The binder covers a patchwork of loops, short helices and strands on a GIY-YIG domain-containing protein from unclassified Candidatus Bathyarchaeota. This surface mixes methionines and aromatic rings with charged side chains.

Target sequence: MSQPQLRMRQTIGGYTFEGPYMTPDLVPQSPAVYAIVCSDQRNYYLLDVGYSADARRAVKRSPRRRCWEANTRGALMYSFLVDGQLDEAGYRALEKEIRGKYPQVPCGQR

The binder is an antibody Fv with this starting sequence: VH: EVQLQESGPSLVKPSQTLSLTCSVTGDSITLGYWSWIRKFPGNKLEYMGYIYFGDKAYYHPSLKSRISITRDTSKNQHYLQLSSVTTEDTATYYCANLSIMYWGEGTLVTVSA VL: DIVLTQSPATLSVTPGDSVSLSCRASQSVDSSLHWYQQKSHESPRLLIKYASHLESGIPSRFSGSGSGTDFTLSINSVETEDFGMYFCQQTDSIVLTFGGGTKLEIK

Folding the sequences together gives this model.
């Protein structure tokens, strides 16, 4: 699968994400929509979008890391979007909206 | 293709500030993570810190009181300043892009009276 | 800081030998462990990322394995251009660290 190219590294699906960060330690231990990003020296690419109640644990321990590591063009980077107004259903709807704009992401396919 | 080139003095006296420049071609320094790494005599590597978007920087705690990493996006350069140097700061200094996992050629800096 | 301990410190071999280099982390770094080669008078070159993924352009005689705390770089049939230093690096922690290196030298 080809990896979607990001036009701006912090704007994913029309939303502003924090990051991308090179270490999971900069990802919050809280609910967030997360995005897995990489770079090939010219462009940033999107590998995956997901939701977790503990985003740091997800990016460190997710079974989907096998796909991320296999598809990355350099170091894995981690972006996230926290919105304190959302409950779990709101976060899952947000993740679905954002992911729906990138049907070609190589990871997290259902 | 990205190229990274370190430049600066090869000899610095104790108590002075070491100042190095990384000149980048083939990519904009506004993207990615631009870092400094040094290799001591005896082949020990030390990660010093990095700068990324918004001019944010992260520094290794052991260096935090002495180090500054900055950039000038109009010149496509980033810089290392290390104050109050001693002979223990003698090392080969590399700039690197950690997002693409690529290093410059390195420059030897000797701190000597 | 996460300490990476490489062993052996020096490995003397004849071209054609197959070798394994060890990197042990003081705490789990999951798969965020990478291998670099540095030849004399050259900058470090990435060989393996995320424990086992061979970097583009690196010969297939190089391979990596491991997760958690114990990692191995393997070279099947060492060639003369392979002599030099090998470093492991972890990116699991915000404080990035390197191993002390293994020198691969001709016997």
């Amino acid at each position: 699968m080809s990896q979607p190219q990001l036009r701006m590294r912090q704007t994913i699906g029309g939303y502003t994400f924090e990051g991308p960060y090179m270490t999971p330690d900069l990802v919050p231990q809280s609910p967030a929509v997360y995005a897995i990003v990489c770079s090939d020296q010219r462009n940033y690419y999107l590998l995956d979008v997901g939701y977790s109640a503990d985003a740091r644990r997800a990016v460190k321990r997710s079974p989907r890391r096998r796909c991320w590591e296999a598809n990355t063009r350099g170091a894995l980077m981690y972006s996230f979007l926290v919105d304190g107004q959302l409950d779990e259903a709101g976060y899952r709807a947000l993740e679905k909206e954002i992911r729906g704009k990138y049907p070609q992401v190589p990871c997290g396919q259902r | 293709e990205v190229q990274l080139q370190e430049s600066g003095p090869s000899l610095v006296k104790p108590s002075q500030t070491l100042s190095l420049t990384c000149s980048v071609t083939g990519d904009s320094i506004t993207l990615g993570y631009w870092s400094w790494i040094r290799k001591f005599p005896g082949n020990k590597l030390e990660y010093m810190g990095y700068i990324y978007f918004g001019d944010k920087a992260y520094y290794h705690p052991s260096l935090k009181s002495r180090i500054s990493i900055t950039r000038d996006t109009s010149k496509n350069q980033h810089y290392l300043q290390l104050s109050s140097v001693t002979t223990e700061d003698t090392a080969t200094y590399y700039c690197a892009n950690l997002s693409i996992m690529y290093w410059g050629e390195g420059t030897l800096v000797t701190v000597s009276a | 800081d996460i300490v990476l301990t490489q062993s052996p410190a020096t490995l003397s071999v004849t071209p054609g030998d197959s070798v394994s280099l060890s990197c042990r982390a003081s705490q789990s770094v999951d798969s965020s462990l990478h291998w670099y080669q540095q030849k004399s008078h050259e900058s470090p070159r990435l060989l393996i990322k995320y424990a086992s993924h061979l970097e583009s352009g690196i010969p297939s005689r190089f391979s990596g394995s491991g997760s958690g705390t114990d990692f191995t770089l393997s070279i099947n049939s060492v060639e003369t251009e392979d002599f030099g230093m090998y470093f492991c690096q972890q990116t699991d922690s915000i404080v990035l660290t390197f191993g002390g290196g293994t020198k691969l030298e001709i016997k």

Binder residues are marked heavy or light, and numbering runs sequentially along each chain rather than by an antibody scheme. Every structure and every effect on binding described here is computed, not measured. Each trial alters the best design so far, called the template.

Q: In trial 1, does changing heavy lysine 56 to valine improve predicted binding over the starting design?

A: Yes, predicted binding improves, and this becomes the template. The lysine, in CDR-H2, has no steady target contact, whereas valine rests against the target's Leu6 and Met8. A compact hydrophobic side chain probably suits these neighbours better than a charged one. Heavy Tyr33 and Tyr52 also gain contact with Met8, while heavy Phe53 loses its packing.

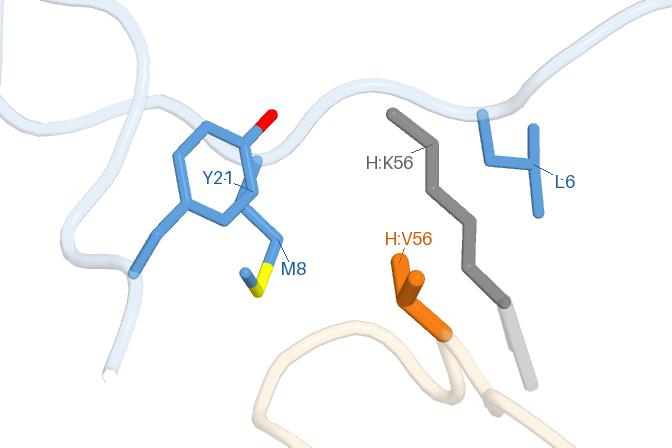
Heavy lysine 56 (gray) to valine (orange), with the target's Leu6, Met8 and Tyr21 in blue. Each close-up shows one of several predicted models, with close polar atoms joined by dashes; the text goes by what most predictions agree on, which may be fewer bonds.

Q: What would you anticipate from trial 2, light serine 31 to threonine?

A: Essentially no change in predicted binding, so the template stays. Serine hydrogen-bonds to the target's Arg65 and Glu69, while threonine keeps only the Glu69 bond. That particular link to Arg65 appears dispensable.

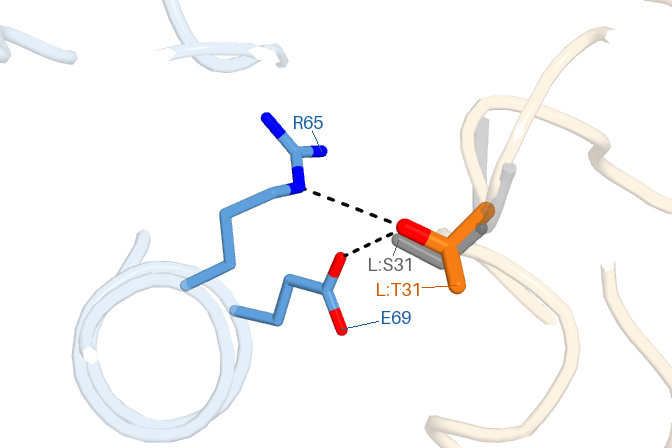
Light serine 31 to threonine, beside the target's Arg65 and Glu69.

Q: The claim for trial 3 is that heavy glycine 54 to asparagine, with light serine 32 to asparagine, makes a better binder. Agree or disagree?

A: Agree, it is predicted to bind better, and both changes carry forward. Light Ser32 only grazes the target's Arg65, but the longer asparagine hydrogen-bonds to it. Heavy position 54 has no steady contact before or after. The new bond is a plausible cause, though neither change is tested alone and a salt bridge also appears between heavy Asp27 and the target's Arg42.

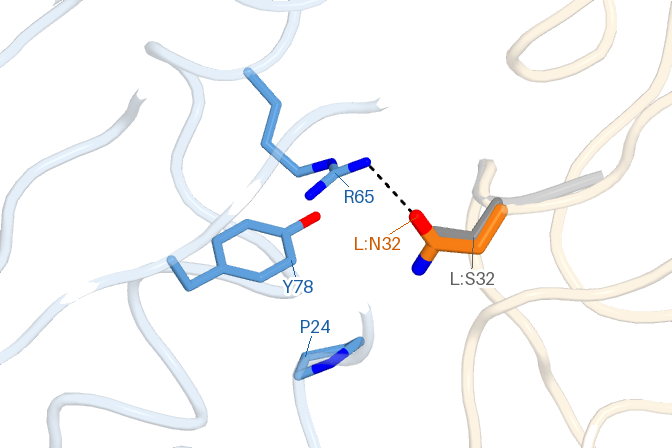
Light serine 32 to asparagine, with the target's Pro24, Arg65 and Tyr78.

Q: Trial 4 pairs light lysine 49 to serine with light tyrosine 50 to leucine. Does this damage binding?

A: It does; predicted binding suffers greatly, and the template stays. In the template, light Lys49 leans on the target's Thr72, while light Tyr50 lies across Glu69, Thr72, Ala75 and Leu76 and hydrogen-bonds to the Leu76 backbone. Leucine has neither the flat ring nor the hydroxyl, which may explain the loss. The variant cannot be placed reliably on the target, so its contacts are unknown.

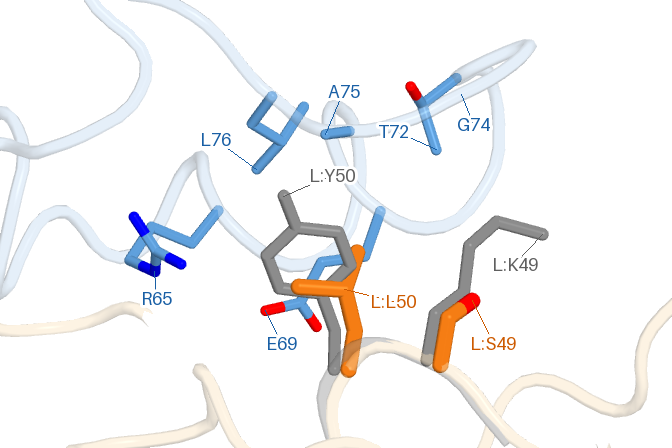
Light lysine 49 to serine and tyrosine 50 to leucine, near the target's Glu69, Thr72, Ala75 and Leu76.

Q: With heavy asparagine 54 to tyrosine and heavy methionine 101 to phenylalanine in trial 5, is binding tightened or loosened?

A: Tightened, by the look of the prediction, and both changes join the template. Heavy Met101 touches the target's Ala75, while phenylalanine covers Gly74 too, plausibly because small residues let a ring lie close. Heavy position 54 still has no steady contact, but nearby heavy Tyr52 now meets the target's Pro20 and hydrogen-bonds to Tyr44. Either change could be responsible.

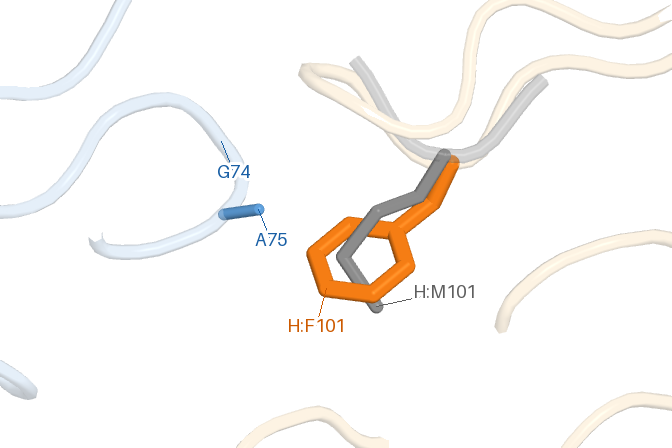
Heavy methionine 101 to phenylalanine, with the target's Gly74 and Ala75.

Q: Compared with the template, does trial 6, heavy tyrosine 50 to alanine, improve binding?

A: No, predicted binding is on a par, and the template is kept. This tyrosine only brushes the target's Met8, and alanine makes no steady contact, so there seems little to lose. Heavy Tyr52 gives up the target's Pro20 and Tyr44, while heavy Phe53 picks up Pro20, perhaps compensating.

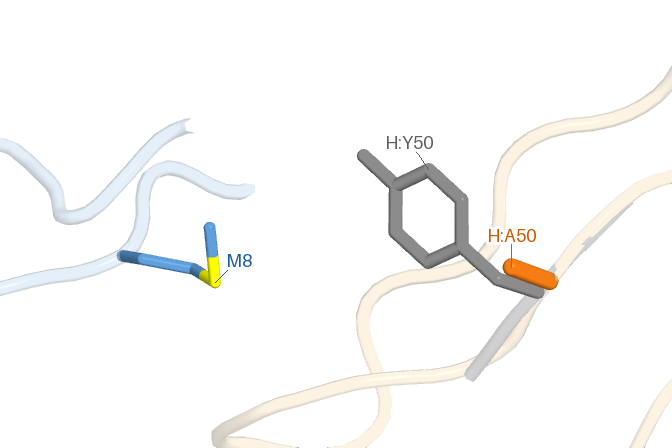
Heavy tyrosine 50 to alanine, beside the target's Met8.

Q: If you try light threonine 91 to asparagine, as trial 7 does, what outcome do you expect?

A: Essentially no change in modelled binding, so threonine stays. Both side chains skim the target's Met22, Thr23 and Pro24, and asparagine also comes near Ala75. Neither engages firmly, which may be why the swap matters little.

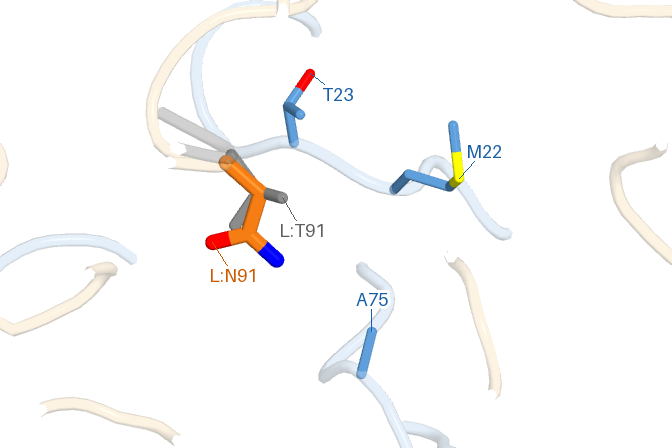
Light threonine 91 to asparagine, with the target's Met22, Thr23 and Ala75.

Q: The claim for trial 8 is that heavy tyrosine 33 to tryptophan, with light tyrosine 50 to histidine, beats the template. Agree or disagree?

A: Disagree; it is predicted to bind far worse and is dropped. Heavy Tyr33 nestles among the target's Met8, Tyr21, Met22 and Met77 and hydrogen-bonds to the backbone of Pro20 and Met22. Tryptophan loses those bonds and the Met77 contact. Light His50 keeps the bond to the target's Leu76 but loses Thr72 and Ala75. An aromatic ring alone seems insufficient at one or both positions.

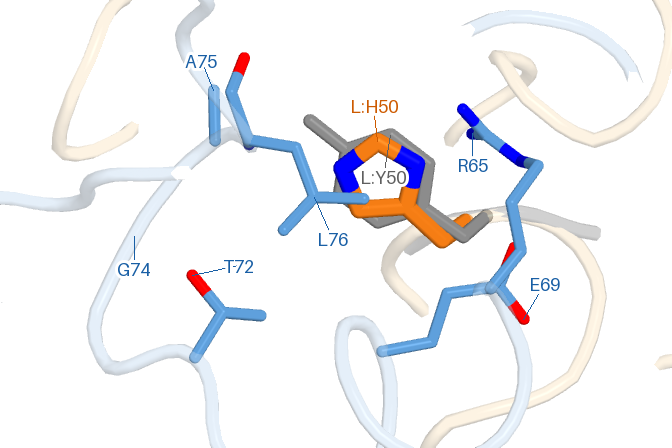
Light tyrosine 50 to histidine, with the target's Glu69, Thr72, Ala75 and Leu76.

Q: Trial 9 changes heavy tyrosine 33 to glutamate and light tyrosine 50 to asparagine. Is binding damaged?

A: It is; predicted binding suffers severely, and both tyrosines stay. No trustworthy bound arrangement emerges. The likely trouble is that both rings disappear, and glutamate brings a charge to a site lined with the target's methionines.

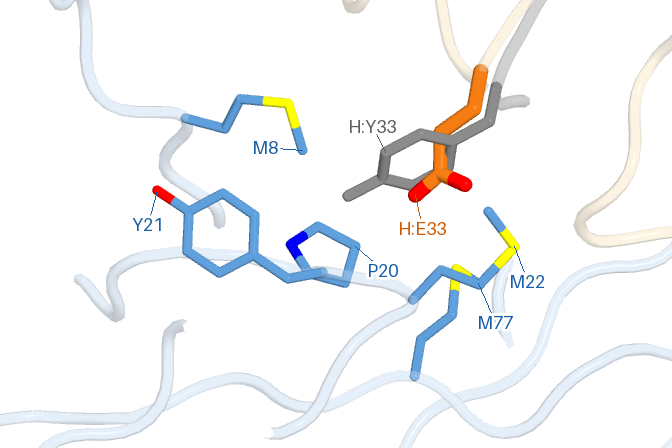
Heavy tyrosine 33 to glutamate, with the target's Met8, Pro20, Tyr21, Met22 and Met77.

Q: In trial 10, do heavy tyrosine 52 to arginine and light isoleucine 94 to alanine harm binding?

A: They do; predicted binding suffers, and the template stands. Arginine merely grazes the target's Tyr21, forfeiting the tyrosine's packing against Met8 and Pro20 and its bond to Tyr44. Light Ala94 retains the backbone hydrogen bonds to the target's Thr23 and Asp25 and still touches Leu26, but no longer packs against Asp25. The contacts point more toward the heavy change, without isolating it.

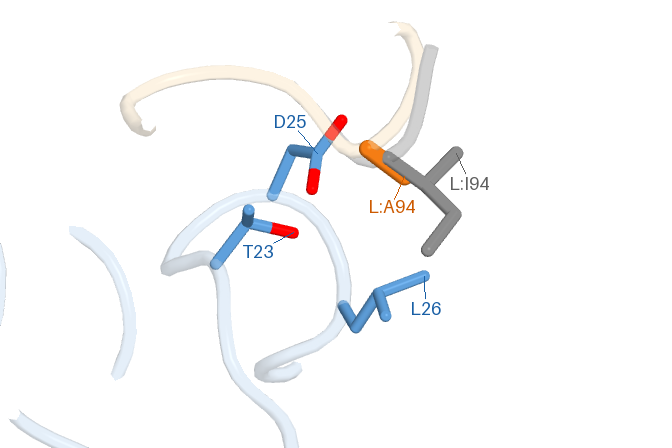
Light isoleucine 94 to alanine, with the target's Thr23, Asp25 and Leu26.

Q: With light aspartate 30 to valine and light leucine 96 to tyrosine in trial 11, is binding tightened or loosened?

A: Greatly loosened, according to the prediction, so neither change is kept. Light Asp30 forms salt bridges with the target's Lys60 and Arg61, which uncharged valine hardly reaches. Light Tyr96 turns a glancing contact into packing and a hydrogen bond to the target's Met22 backbone, but heavy Leu98 loses Met22. Lost charge pairing, crowding by the new ring, or both could be to blame.

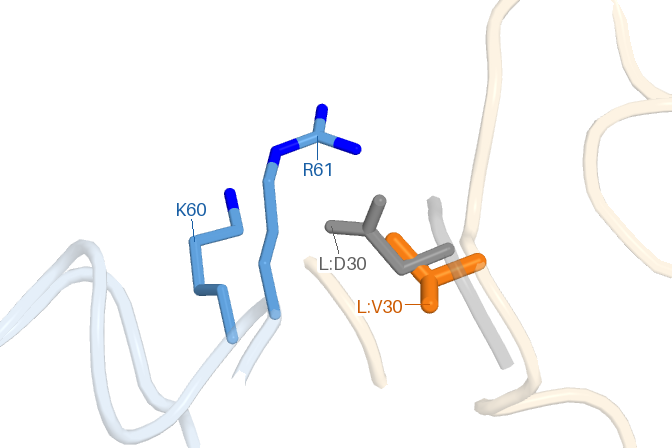
Light aspartate 30 to valine, beside the target's Lys60 and Arg61.

Q: Would light isoleucine 94 to tyrosine, in trial 12, compromise the binder's hold?

A: Unlikely; the predicted hold stays about the same, and the template is unchanged. Tyrosine preserves the backbone bonds to the target's Thr23 and Asp25 and the packing against Asp25 and Leu26. It also reaches Met1 and Gln3 to no evident benefit, perhaps because chain ends tend to be mobile.

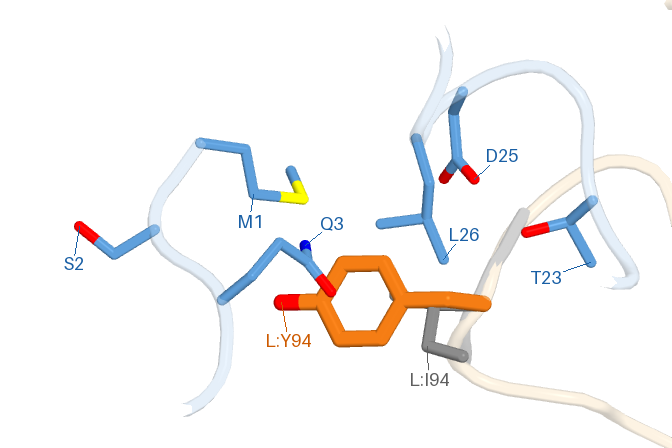
Light isoleucine 94 to tyrosine, with the target's Met1, Gln3, Thr23, Asp25 and Leu26.

Q: Does trial 13, heavy serine 99 to histidine with light aspartate 92 to threonine, improve on the template?

A: No, predicted binding declines sharply, and the variant is set aside. Heavy Ser99 shares a backbone-to-backbone hydrogen bond with the target's Ala75, a close approach that histidine might obstruct. Threonine cannot replace the salt bridge from light Asp92 to the target's Lys60. With no reliable placement for the variant, both explanations remain tentative.

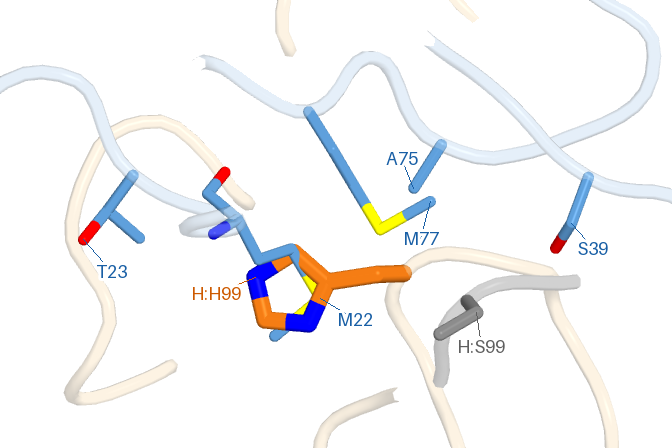
Heavy serine 99 to histidine, laid onto the earlier design's pose, near the target's Met22, Ala75 and Met77.

Q: What would you anticipate from trial 14, light asparagine 32 to threonine with light threonine 91 to serine?

A: A large decline in predicted binding, so the template remains. Light Thr32 loses the hydrogen bond to the target's Arg65, while light Ser91 stays marginal near Met22 and Thr23. Heavy Tyr33, Tyr52 and Val56 also shed some packing. The missing bond probably contributes, but the local contacts do not fully explain so large a drop.

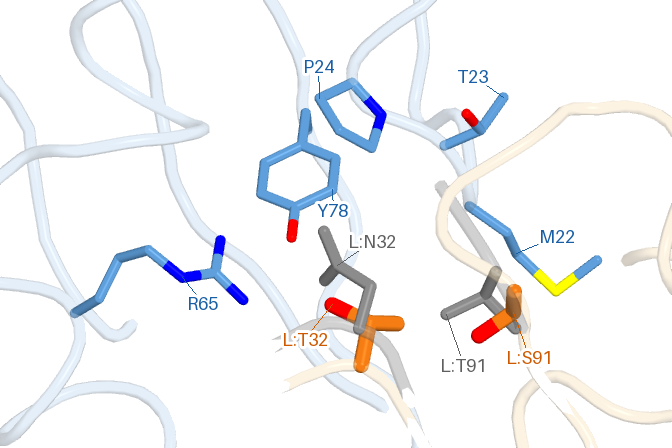
Light asparagine 32 to threonine and threonine 91 to serine, with the target's Met22, Thr23, Pro24 and Arg65.

Q: The claim for trial 15 is that heavy valine 56 to isoleucine, with light asparagine 32 to serine, gives a better binder. Agree or disagree?

A: Disagree; it is predicted to bind worse and is not adopted. Isoleucine meets the target's Met8 as valine does, but serine loses the bond to Arg65. This again suggests that asparagine's reach matters at light 32.

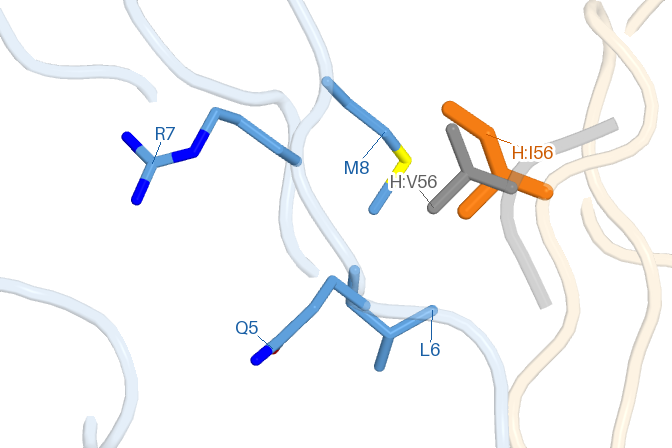
Heavy valine 56 to isoleucine, with the target's Gln5, Leu6, Arg7 and Met8.

The best design overall is the template from trial 5, predicted to bind far better than the start. It carries heavy Tyr54, Val56 and Phe101, and light Asn32.

Final sequence: VH: EVQLQESGPSLVKPSQTLSLTCSVTGDSITLGYWSWIRKFPGNKLEYMGYIYFYDVAYYHPSLKSRISITRDTSKNQHYLQLSSVTTEDTATYYCANLSIFYWGEGTLVTVSA VL: DIVLTQSPATLSVTPGDSVSLSCRASQSVDSNLHWYQQKSHESPRLLIKYASHLESGIPSRFSGSGSGTDFTLSINSVETEDFGMYFCQQTDSIVLTFGGGTKLEIK

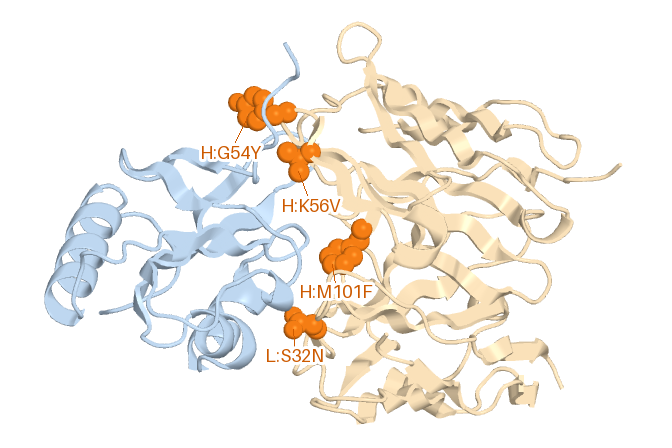
The final complex, with the target pale blue, the binder pale orange and side chains that differ from the start as orange spheres.

For this target, the predictions favor tyrosines that both pack and hydrogen-bond: heavy 33 beside the target's Pro20 to Met22, heavy 52 by Met8 and Tyr44, and light 50 across Glu69 to Leu76. They favor a compact hydrophobic residue at heavy 56 against Met8, and possibly a flat ring at heavy 101 over Gly74 and Ala75. Opposite the target's Lys60, Arg61 and Arg65, they prefer aspartates at light 30 and 92 and asparagine at light 32. Apart from the gain at heavy 56, these preferences are inferred from paired changes.

Heavy 50 and light 31, 91 and 94 each tolerate the single change tried, without a predicted gain. The predictions argue against replacing the three interface tyrosines, removing the paired charges, shortening light 32 or enlarging heavy 99.